Editing a minibinder against a Ruminococcus DUF4375 protein

A tryptophan on a beta strand was the most distinctive residue of this site, with other aromatic side chains and several aspartates nearby. The target was a DUF4375 domain-containing protein from Ruminococcus, possibly just one domain of it, and the binder was a 90-residue minibinder. All structures and binding outcomes here were computed, not measured.

Target sequence: MAKYYLTKIIYNGLTYFLIWYSNDEDGFLLFDQQLLVFFSVEEANTFADKEHIIFEKGITVFDLSEIIELINNVEISQNCRILIDIWHFFSDLSKSLNEEFIGDYNDEEIIDIYNKLFYGSNLELLKNEEYHPSFNVDEKHKCWEIFESGLSILNKYLNDDFSMK

Starting binder: MKKYKYDIEADFLYYLFIDSKIKKESSEVIAKRFIGILEKKEGKSPKEAKEKLLKIIKRRREFLDSLFSSSFLIKRMKRLLDEAEKEIKK

Co-folded model of the target and the binder:
């Protein structure tokens, strides 16, 4: 059975709400092949009531203006956790929109950065080891390129107003 | 790239959470593969191999449940564990 979650995005001083779903695969809800974007919780709830959607507990919140600072301080475990979540947000988003996110490429450099973020989140996959990844300048630059790819995709779709379509 | 020595739990979780993303392999394929690995490398019966993987899944799920987080990664990890468990219990 599909589960539905609200995602709150803070980007360029504006707030957006998206509907993330989890089923046989993860993705973002569309309407007429456009990303459903709401500007308040009330608008999202109105849509959910009309469509008989019950949101799961908890709203995921991303302040996308923080990505550069998070990368610069990647050795902090909480920053790795936030970055890896944003990576998966872009991965799920791009898949639903049929867009190409470079973070999904089968490329050794990209995979190495993902692995550093994943293990740096210290979700205890490597028991009793605290891992604090070190990114050199080139790795930080590549990491930013990956997230910039996701931001570029998001920007293509954030200006759609569900109520005006 | 640093490789871990043989550690069936670490390898299973790596393939389930990371390699599946990269190569887009299903949890079902990964579960079946690791049943075979346990049979070959540890000499386990199919039933014993399944039981070992189910214990790994249970332990990891309990850890993830202890994290009070509204996280995309954690939600994905739980879904992949559930899919692998469903396949093993067939």
């Amino acid at each position: 059975m599909a589960k539905y979650y609200l995602t709150k995005i803070i980007y360029n001083g504006l707030t957006y709400f998206l509907i993330w779903y989890s089923n046989d695969e993860d993705g973002f809800l569309l309407f007429d092949q456009q990303l459903l974007v709401f500007f308040s919780v009330e608008e999202a709830n109105t849509f959910a009531d009309k469509e008989h959607i019950i949101f799961e507990k908890g709203i995921t919140v991303f302040d996308l203006s923080e990505i550069i600072e998070l990368i610069n301080n990647v050795e902090i475990s909480q920053n790795c956790r936030i970055l890896i979540d944003i990576w998966h947000f872009f991965s799920d988003l791009s898949k639903s929109l049929n867009e190409e996110f470079i973070g999904d490429y089968n490329d050794e450099e990209i995979i190495d950065i993902y692995n550093k973020l994943f293990y740096g989140s210290n979700l205890e996959l490597l028991k009793n080891e605290e891992y604090h990844p070190s990114f050199n300048v080139d790795e930080k630059h590549k990491c930013w390129e990956i997230f910039e790819s996701g931001l570029s995709i998001l920007n293509k779709y954030l200006n759609d107003d569900f109520s005006m379509k | 790239m640093k490789k871990y020595k043989y550690d069936i739990e670490a390898d299973f979780l790596y393939y389930l959470f990371i390699d599946s993303k990269i190569k887009k392999e299903s949890s079902e394929v990964i579960a079946k593969r690791f049943i075979g690995i346990l049979e070959k490398k540890e000499g386990k019966s199919p039933k014993e191999a399944k039981e070992k993987l189910l214990k790994i899944i249970k332990r990891r799920r309990e850890f993830l449940d202890s994290l009070f987080s509204s996280s995309f990664l954690i939600k994905r990890m739980k879904r992949l564990l559930d899919e692998a468990e469903k396949e093993i219990k067939k």

The binder's first helix lay against the target's Tyr114, Phe118 and Tyr119. Its fourth helix began near the target's Trp20, Asp85 and His88, and its third reached the loop around Leu123. Each design was made from the running best, and edits always name binder residues.

The first design combined Phe72Tyr and Lys75Tyr, which reduced predicted binding relative to the start. Phe72 had nestled among the target's Thr7, Trp20, Phe28, Thr60, Phe62 and Phe89. Tyr72 kept only Trp20 of these, met His88 and hydrogen-bonded to Asp26 and Asp92, while Tyr75 touched the target's Lys3 and Tyr5 in place of Tyr5 and Trp20. The ring at 72 seemed to have left its pocket, though either edit could have caused the loss.

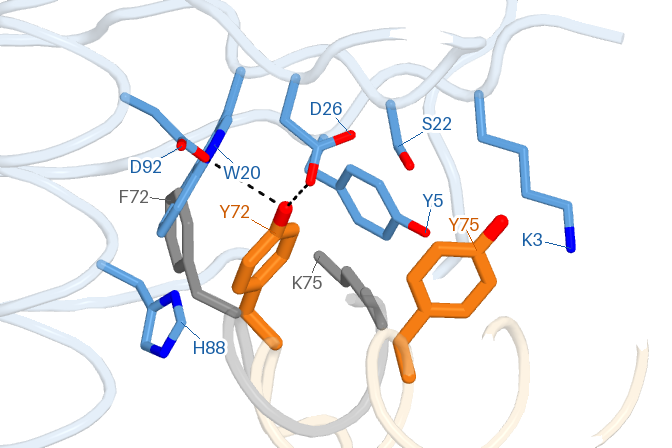
Phe72Tyr and Lys75Tyr near the target's Tyr5, Trp20, Asp26 and Asp92, with old side chains gray, new ones orange and target residues blue. Here and below, any dashes link polar atoms that lie close in one sampled model; a bond that most other predictions lack is treated as absent in the text.

Lys75Leu made the binder stickier toward the target in the prediction. Like the lysine, the leucine rested against the target's Tyr5 and Trp20. A branched, uncharged hydrocarbon probably suited those rings better and cost less to take out of water. This became the running best.

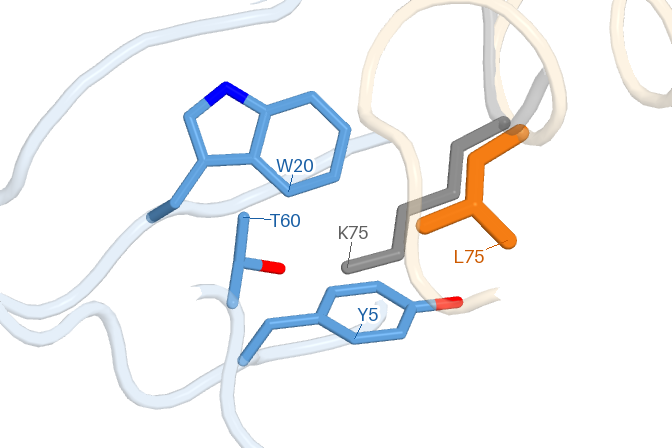
Lys75Leu beside the target's Tyr5, Trp20 and Thr60.

Next came Ile74His, predicted to be about indistinguishable from the running best. Isoleucine had leaned on the target's Leu123, whereas histidine only grazed it, suggesting that this contact contributed little. Ile74 stayed.

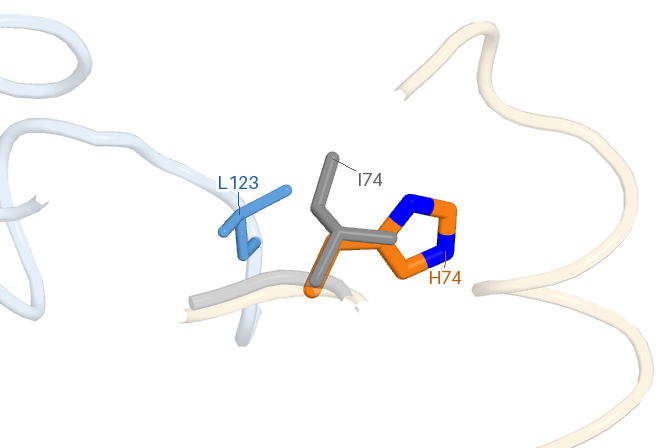
Ile74His next to the target's Leu123.

What Ile18Met did to predicted binding was cut it sharply. Isoleucine had sat against the target's Tyr114, Phe118 and Tyr119, and methionine exchanged Tyr119 for Asn115. A flexible, unbranched chain may have filled this aromatic patch less well than a compact, branched one. The edit was dropped.

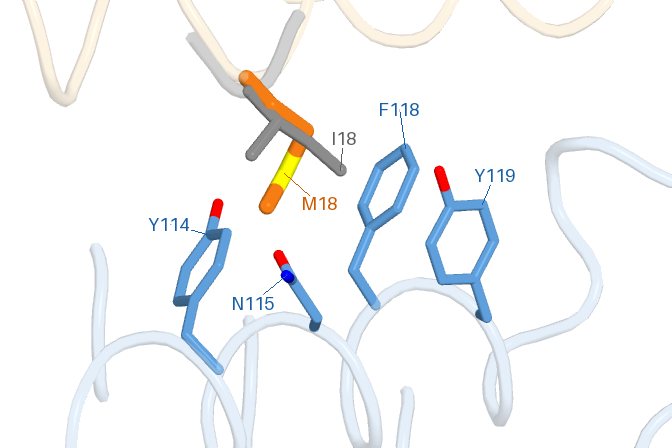
Ile18Met among the target's Tyr114, Asn115, Phe118 and Tyr119.

Ile22Thr left the modelled binder less sticky. Both side chains touched the target's Ile111, so the contacts offered no clear explanation. Threonine, being smaller and more polar, plausibly made a poorer partner for that hydrocarbon. Ile22 was retained.

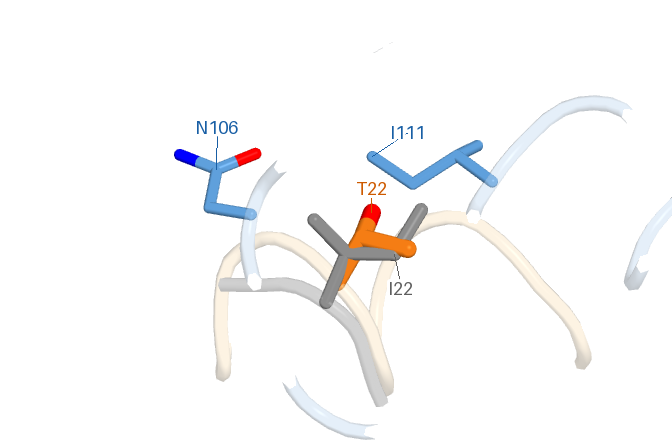
Ile22Thr with the target's Asn106 and Ile111.

Arg79Thr was flagged as probably much looser, since the prediction no longer placed the binder with confidence. Arginine had formed a salt bridge with the target's Asp26 and hydrogen bonds to Ser22 and the Asn23 backbone. Threonine lacks both the charge and the reach for that job, a likely reason for the loss, though its own contacts could not be read. Arg79 stayed.

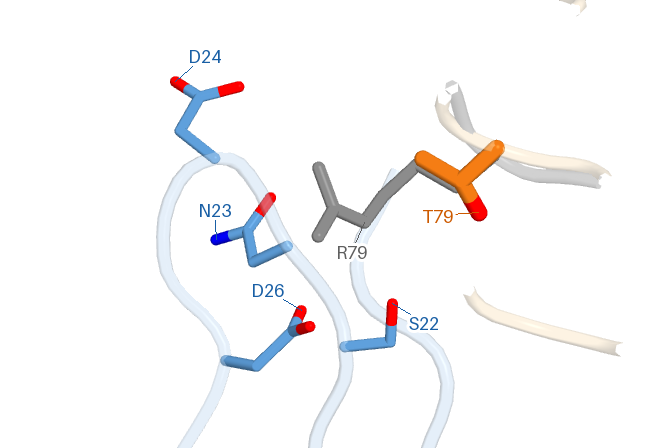
Arg79Thr near the target's Ser22, Asn23, Asp24 and Asp26.

Phe17Met and Ile18Phe together lowered predicted binding. Met17 kept the old contact with the target's Phe118 and added His88. Phe18 held on to Tyr114 but traded Phe118 and Tyr119 for Ile111. The binder shifted as a whole, and its Phe72 and Leu73 lost touch with the target's His88. A bulky ring at 18 may have forced the move, but the edits were not separated, and neither was kept.

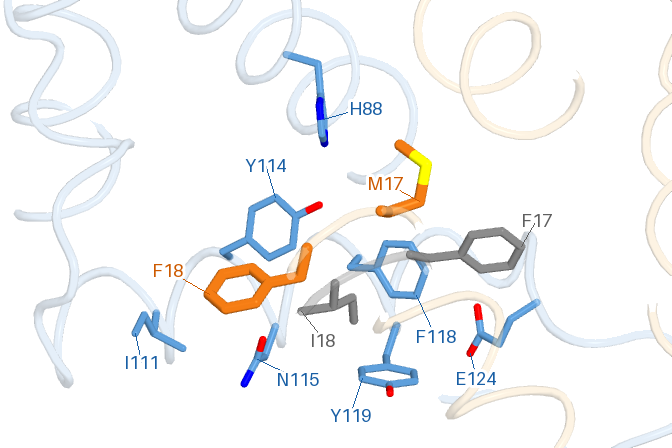
Phe17Met and Ile18Phe around the target's His88, Ile111, Tyr114, Phe118 and Tyr119.

With Leu73Ala and Ile74Met, the binder was predicted to be far less sticky, and no reliable bound arrangement emerged. Leu73 had been surrounded by the target's Ile84, His88, Phe118 and Leu123, while Ile74 touched only Leu123. Since position 74 had tolerated histidine, shrinking Leu73 was the likelier cause, although this design could not establish that. Both edits were discarded.

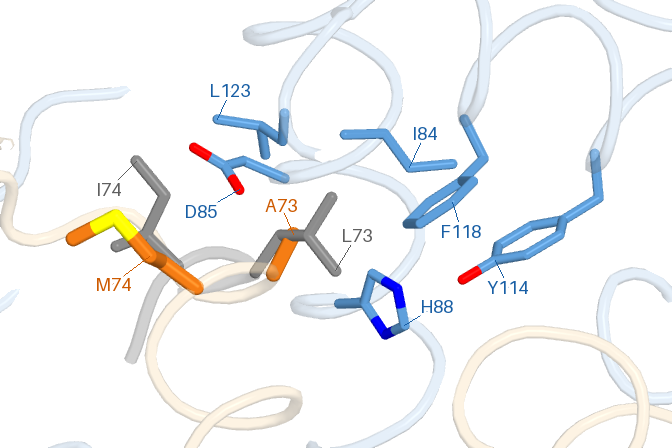
Leu73Ala and Ile74Met near the target's Ile84, His88, Phe118 and Leu123.

Phe72Tyr, now tried alone, was predicted to be much looser than the running best. Tyrosine hydrogen-bonded to the target's Trp20 and Asp92 and still touched Phe62 and Phe89, but it lost Thr7, Phe28, Thr60 and the backbone hydrogen bond to Asp85. The hydroxyl apparently fitted poorly in the largely nonpolar pocket, and its new bonds did not compensate. The edit was rejected.

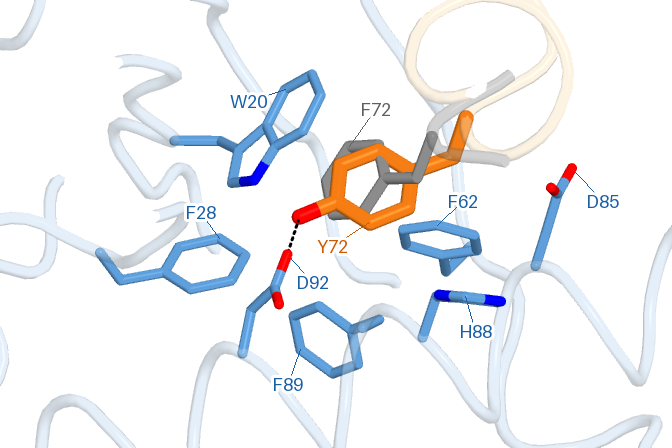
Phe72Tyr among the target's Trp20, Phe28, Phe62, Asp85, Phe89 and Asp92.

The effect of Arg76Asn on predicted binding was a large drop. Both residues merely brushed the target's Asp26 and His88, so direct contacts did not account for it. The binder's Arg79 did lose its hydrogen bond to the target's Asn23 backbone, and removing a positive charge near an acidic surface may also have mattered. Arg76 remained.

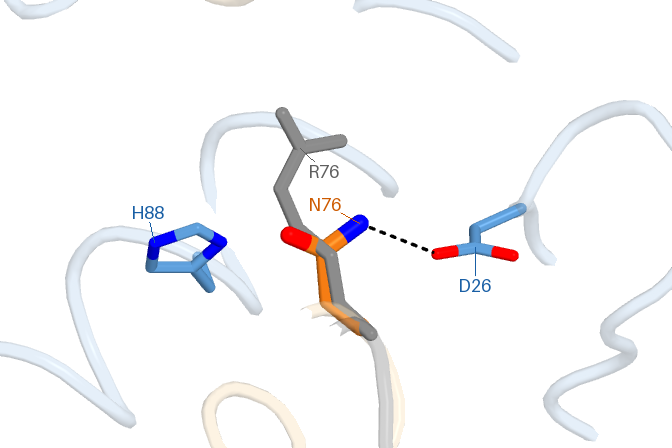
Arg76Asn near the target's Asp26 and His88.

Phe72Ile rendered the binder stickier in the model. Isoleucine kept the target's Trp20, Phe62, His88 and Phe89 as neighbours, along with the backbone bond to Asp85, while giving up Thr7, Phe28 and Thr60. The gain therefore did not come from reaching more residues. Taken with the tyrosine results, it suggested that a compact nonpolar side chain sat here most comfortably. Ile72 joined Leu75 in the running best.

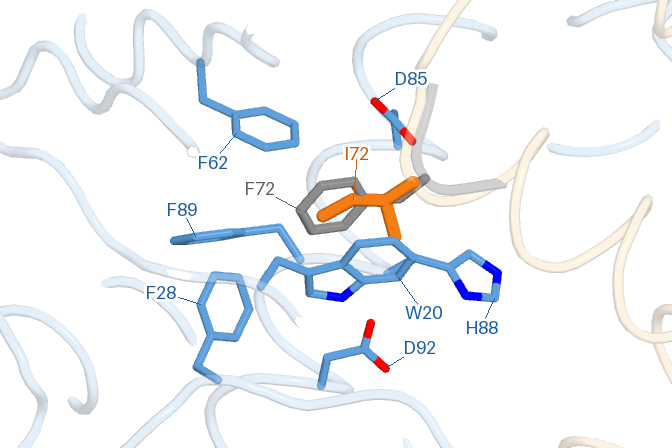
Phe72Ile among the target's Trp20, Phe28, Phe62, His88 and Phe89.

The pairing of Leu13Glu and Ile18Leu came out as probably far looser in the prediction. Leu13 had rested on the target's Glu124, and Glu13 put a second negative charge beside it. Leu18 kept the isoleucine's aromatic partners and added the target's Asn115. Repulsion was a plausible cause, but every design replacing Ile18 had fared worse, so that edit could not be cleared. Neither was carried forward.

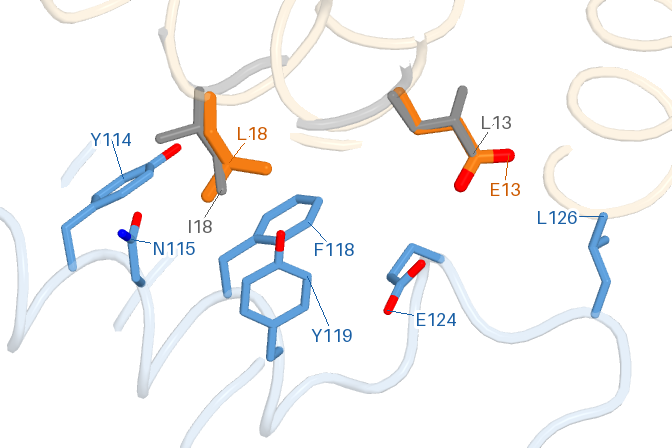
Leu13Glu and Ile18Leu near the target's Tyr114, Phe118, Tyr119 and Glu124.

What Arg76Lys did to computed binding was reduce it. Arginine had lain against the target's His88, and lysine added Trp20 and salt bridges to Asp26 and Asp92. Meanwhile, the binder's Ile72 lost the target's His88, and Arg79 lost its bond to the Asp24 backbone. Charge alone was apparently not enough here, and arginine may have helped its neighbours stay seated. It was kept.

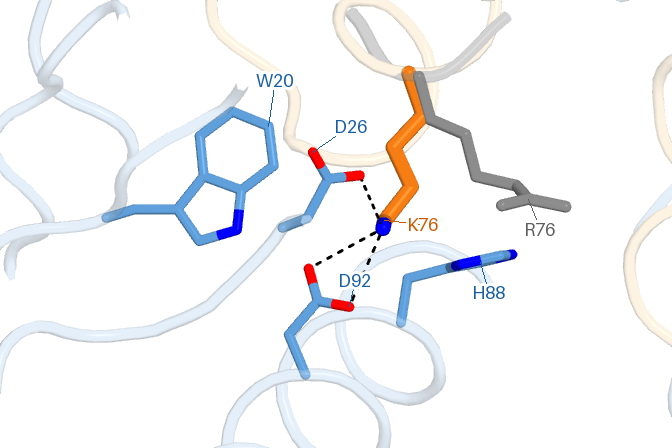
Arg76Lys with the target's Trp20, Asp26, His88 and Asp92.

Lys21Arg with Ser70Asn made the binder stickier by prediction. Arg21 preserved the salt bridge to the target's Asp104 and the Tyr114 contact, let go of His88 and hydrogen-bonded to the Gly103 backbone. Asn70, in the loop before the fourth helix, kept its backbone bond to the target's Thr60, touched Tyr5 and hydrogen-bonded to the Lys57 backbone. Both longer side chains found backbone partners, so either or both could have helped. The pair entered the running best.

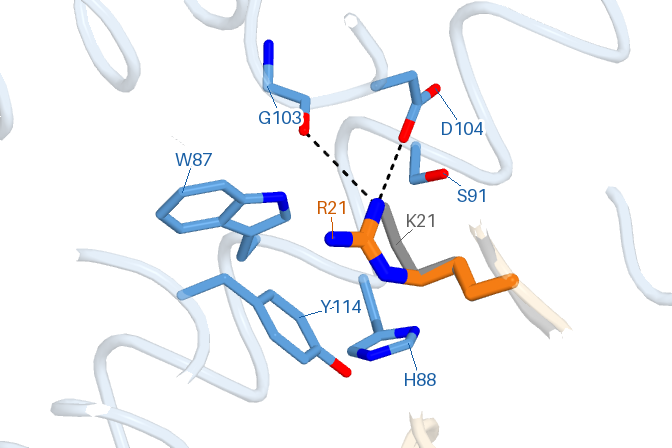
Lys21Arg near the target's His88, Gly103, Asp104 and Tyr114.

Ser27Lys plus Arg59Lys was flagged by the prediction as probably looser. Position 27, on the second helix, had no stable target contact before or after, and position 59, on the third, went from none to skimming the target's Leu126. Any effect was presumably indirect: the binder's Arg21 lost its bond to the target's Gly103, and Asn70 lost Tyr5. Both edits were dropped.

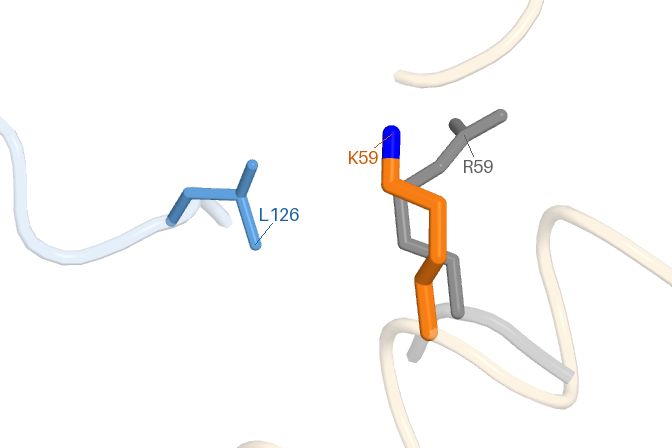
Arg59Lys near the target's Leu126.

The best design overall carried Lys21Arg, Ser70Asn, Phe72Ile and Lys75Leu. It had a confidently modelled interface and was predicted to bind far better than the start.

Final binder: MKKYKYDIEADFLYYLFIDSRIKKESSEVIAKRFIGILEKKEGKSPKEAKEKLLKIIKRRREFLDSLFSNSILILRMKRLLDEAEKEIKK

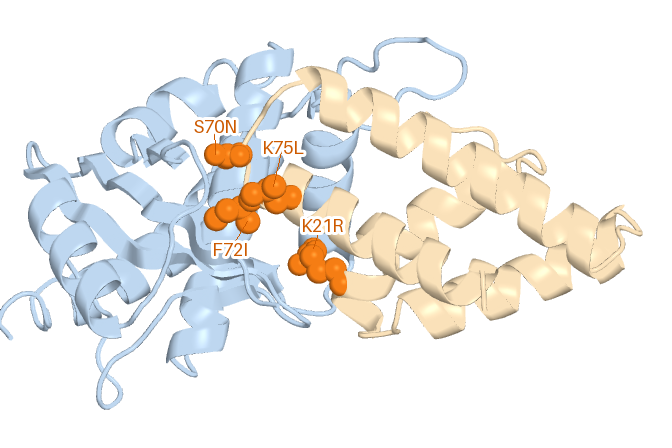
The final complex, with the target pale blue, the binder pale orange and side chains that differ from the start as orange spheres.

For this target, the predictions favored branched nonpolar side chains against its aromatic patches: binder Ile72 by Trp20, Phe62 and Phe89, Leu75 on Tyr5 and Trp20, and Ile18 against Tyr114, Phe118 and Tyr119. They also favored Ile22 beside the target's Ile111 and, less directly, Leu73 between Ile84, His88, Phe118 and Leu123. Position 74 was more forgiving. Around that core, they preferred arginine at 76 and 79 near the target's Asp26, and the combination of Arg21 by Asp104 with Asn70 by Lys57 and Thr60. They argued against tyrosine at 72, replacing Ile18, shortening either arginine on the fourth helix and, tentatively, placing an acid beside the target's Glu124. Extra hydrogen bonds or salt bridges did not by themselves ensure better predicted binding.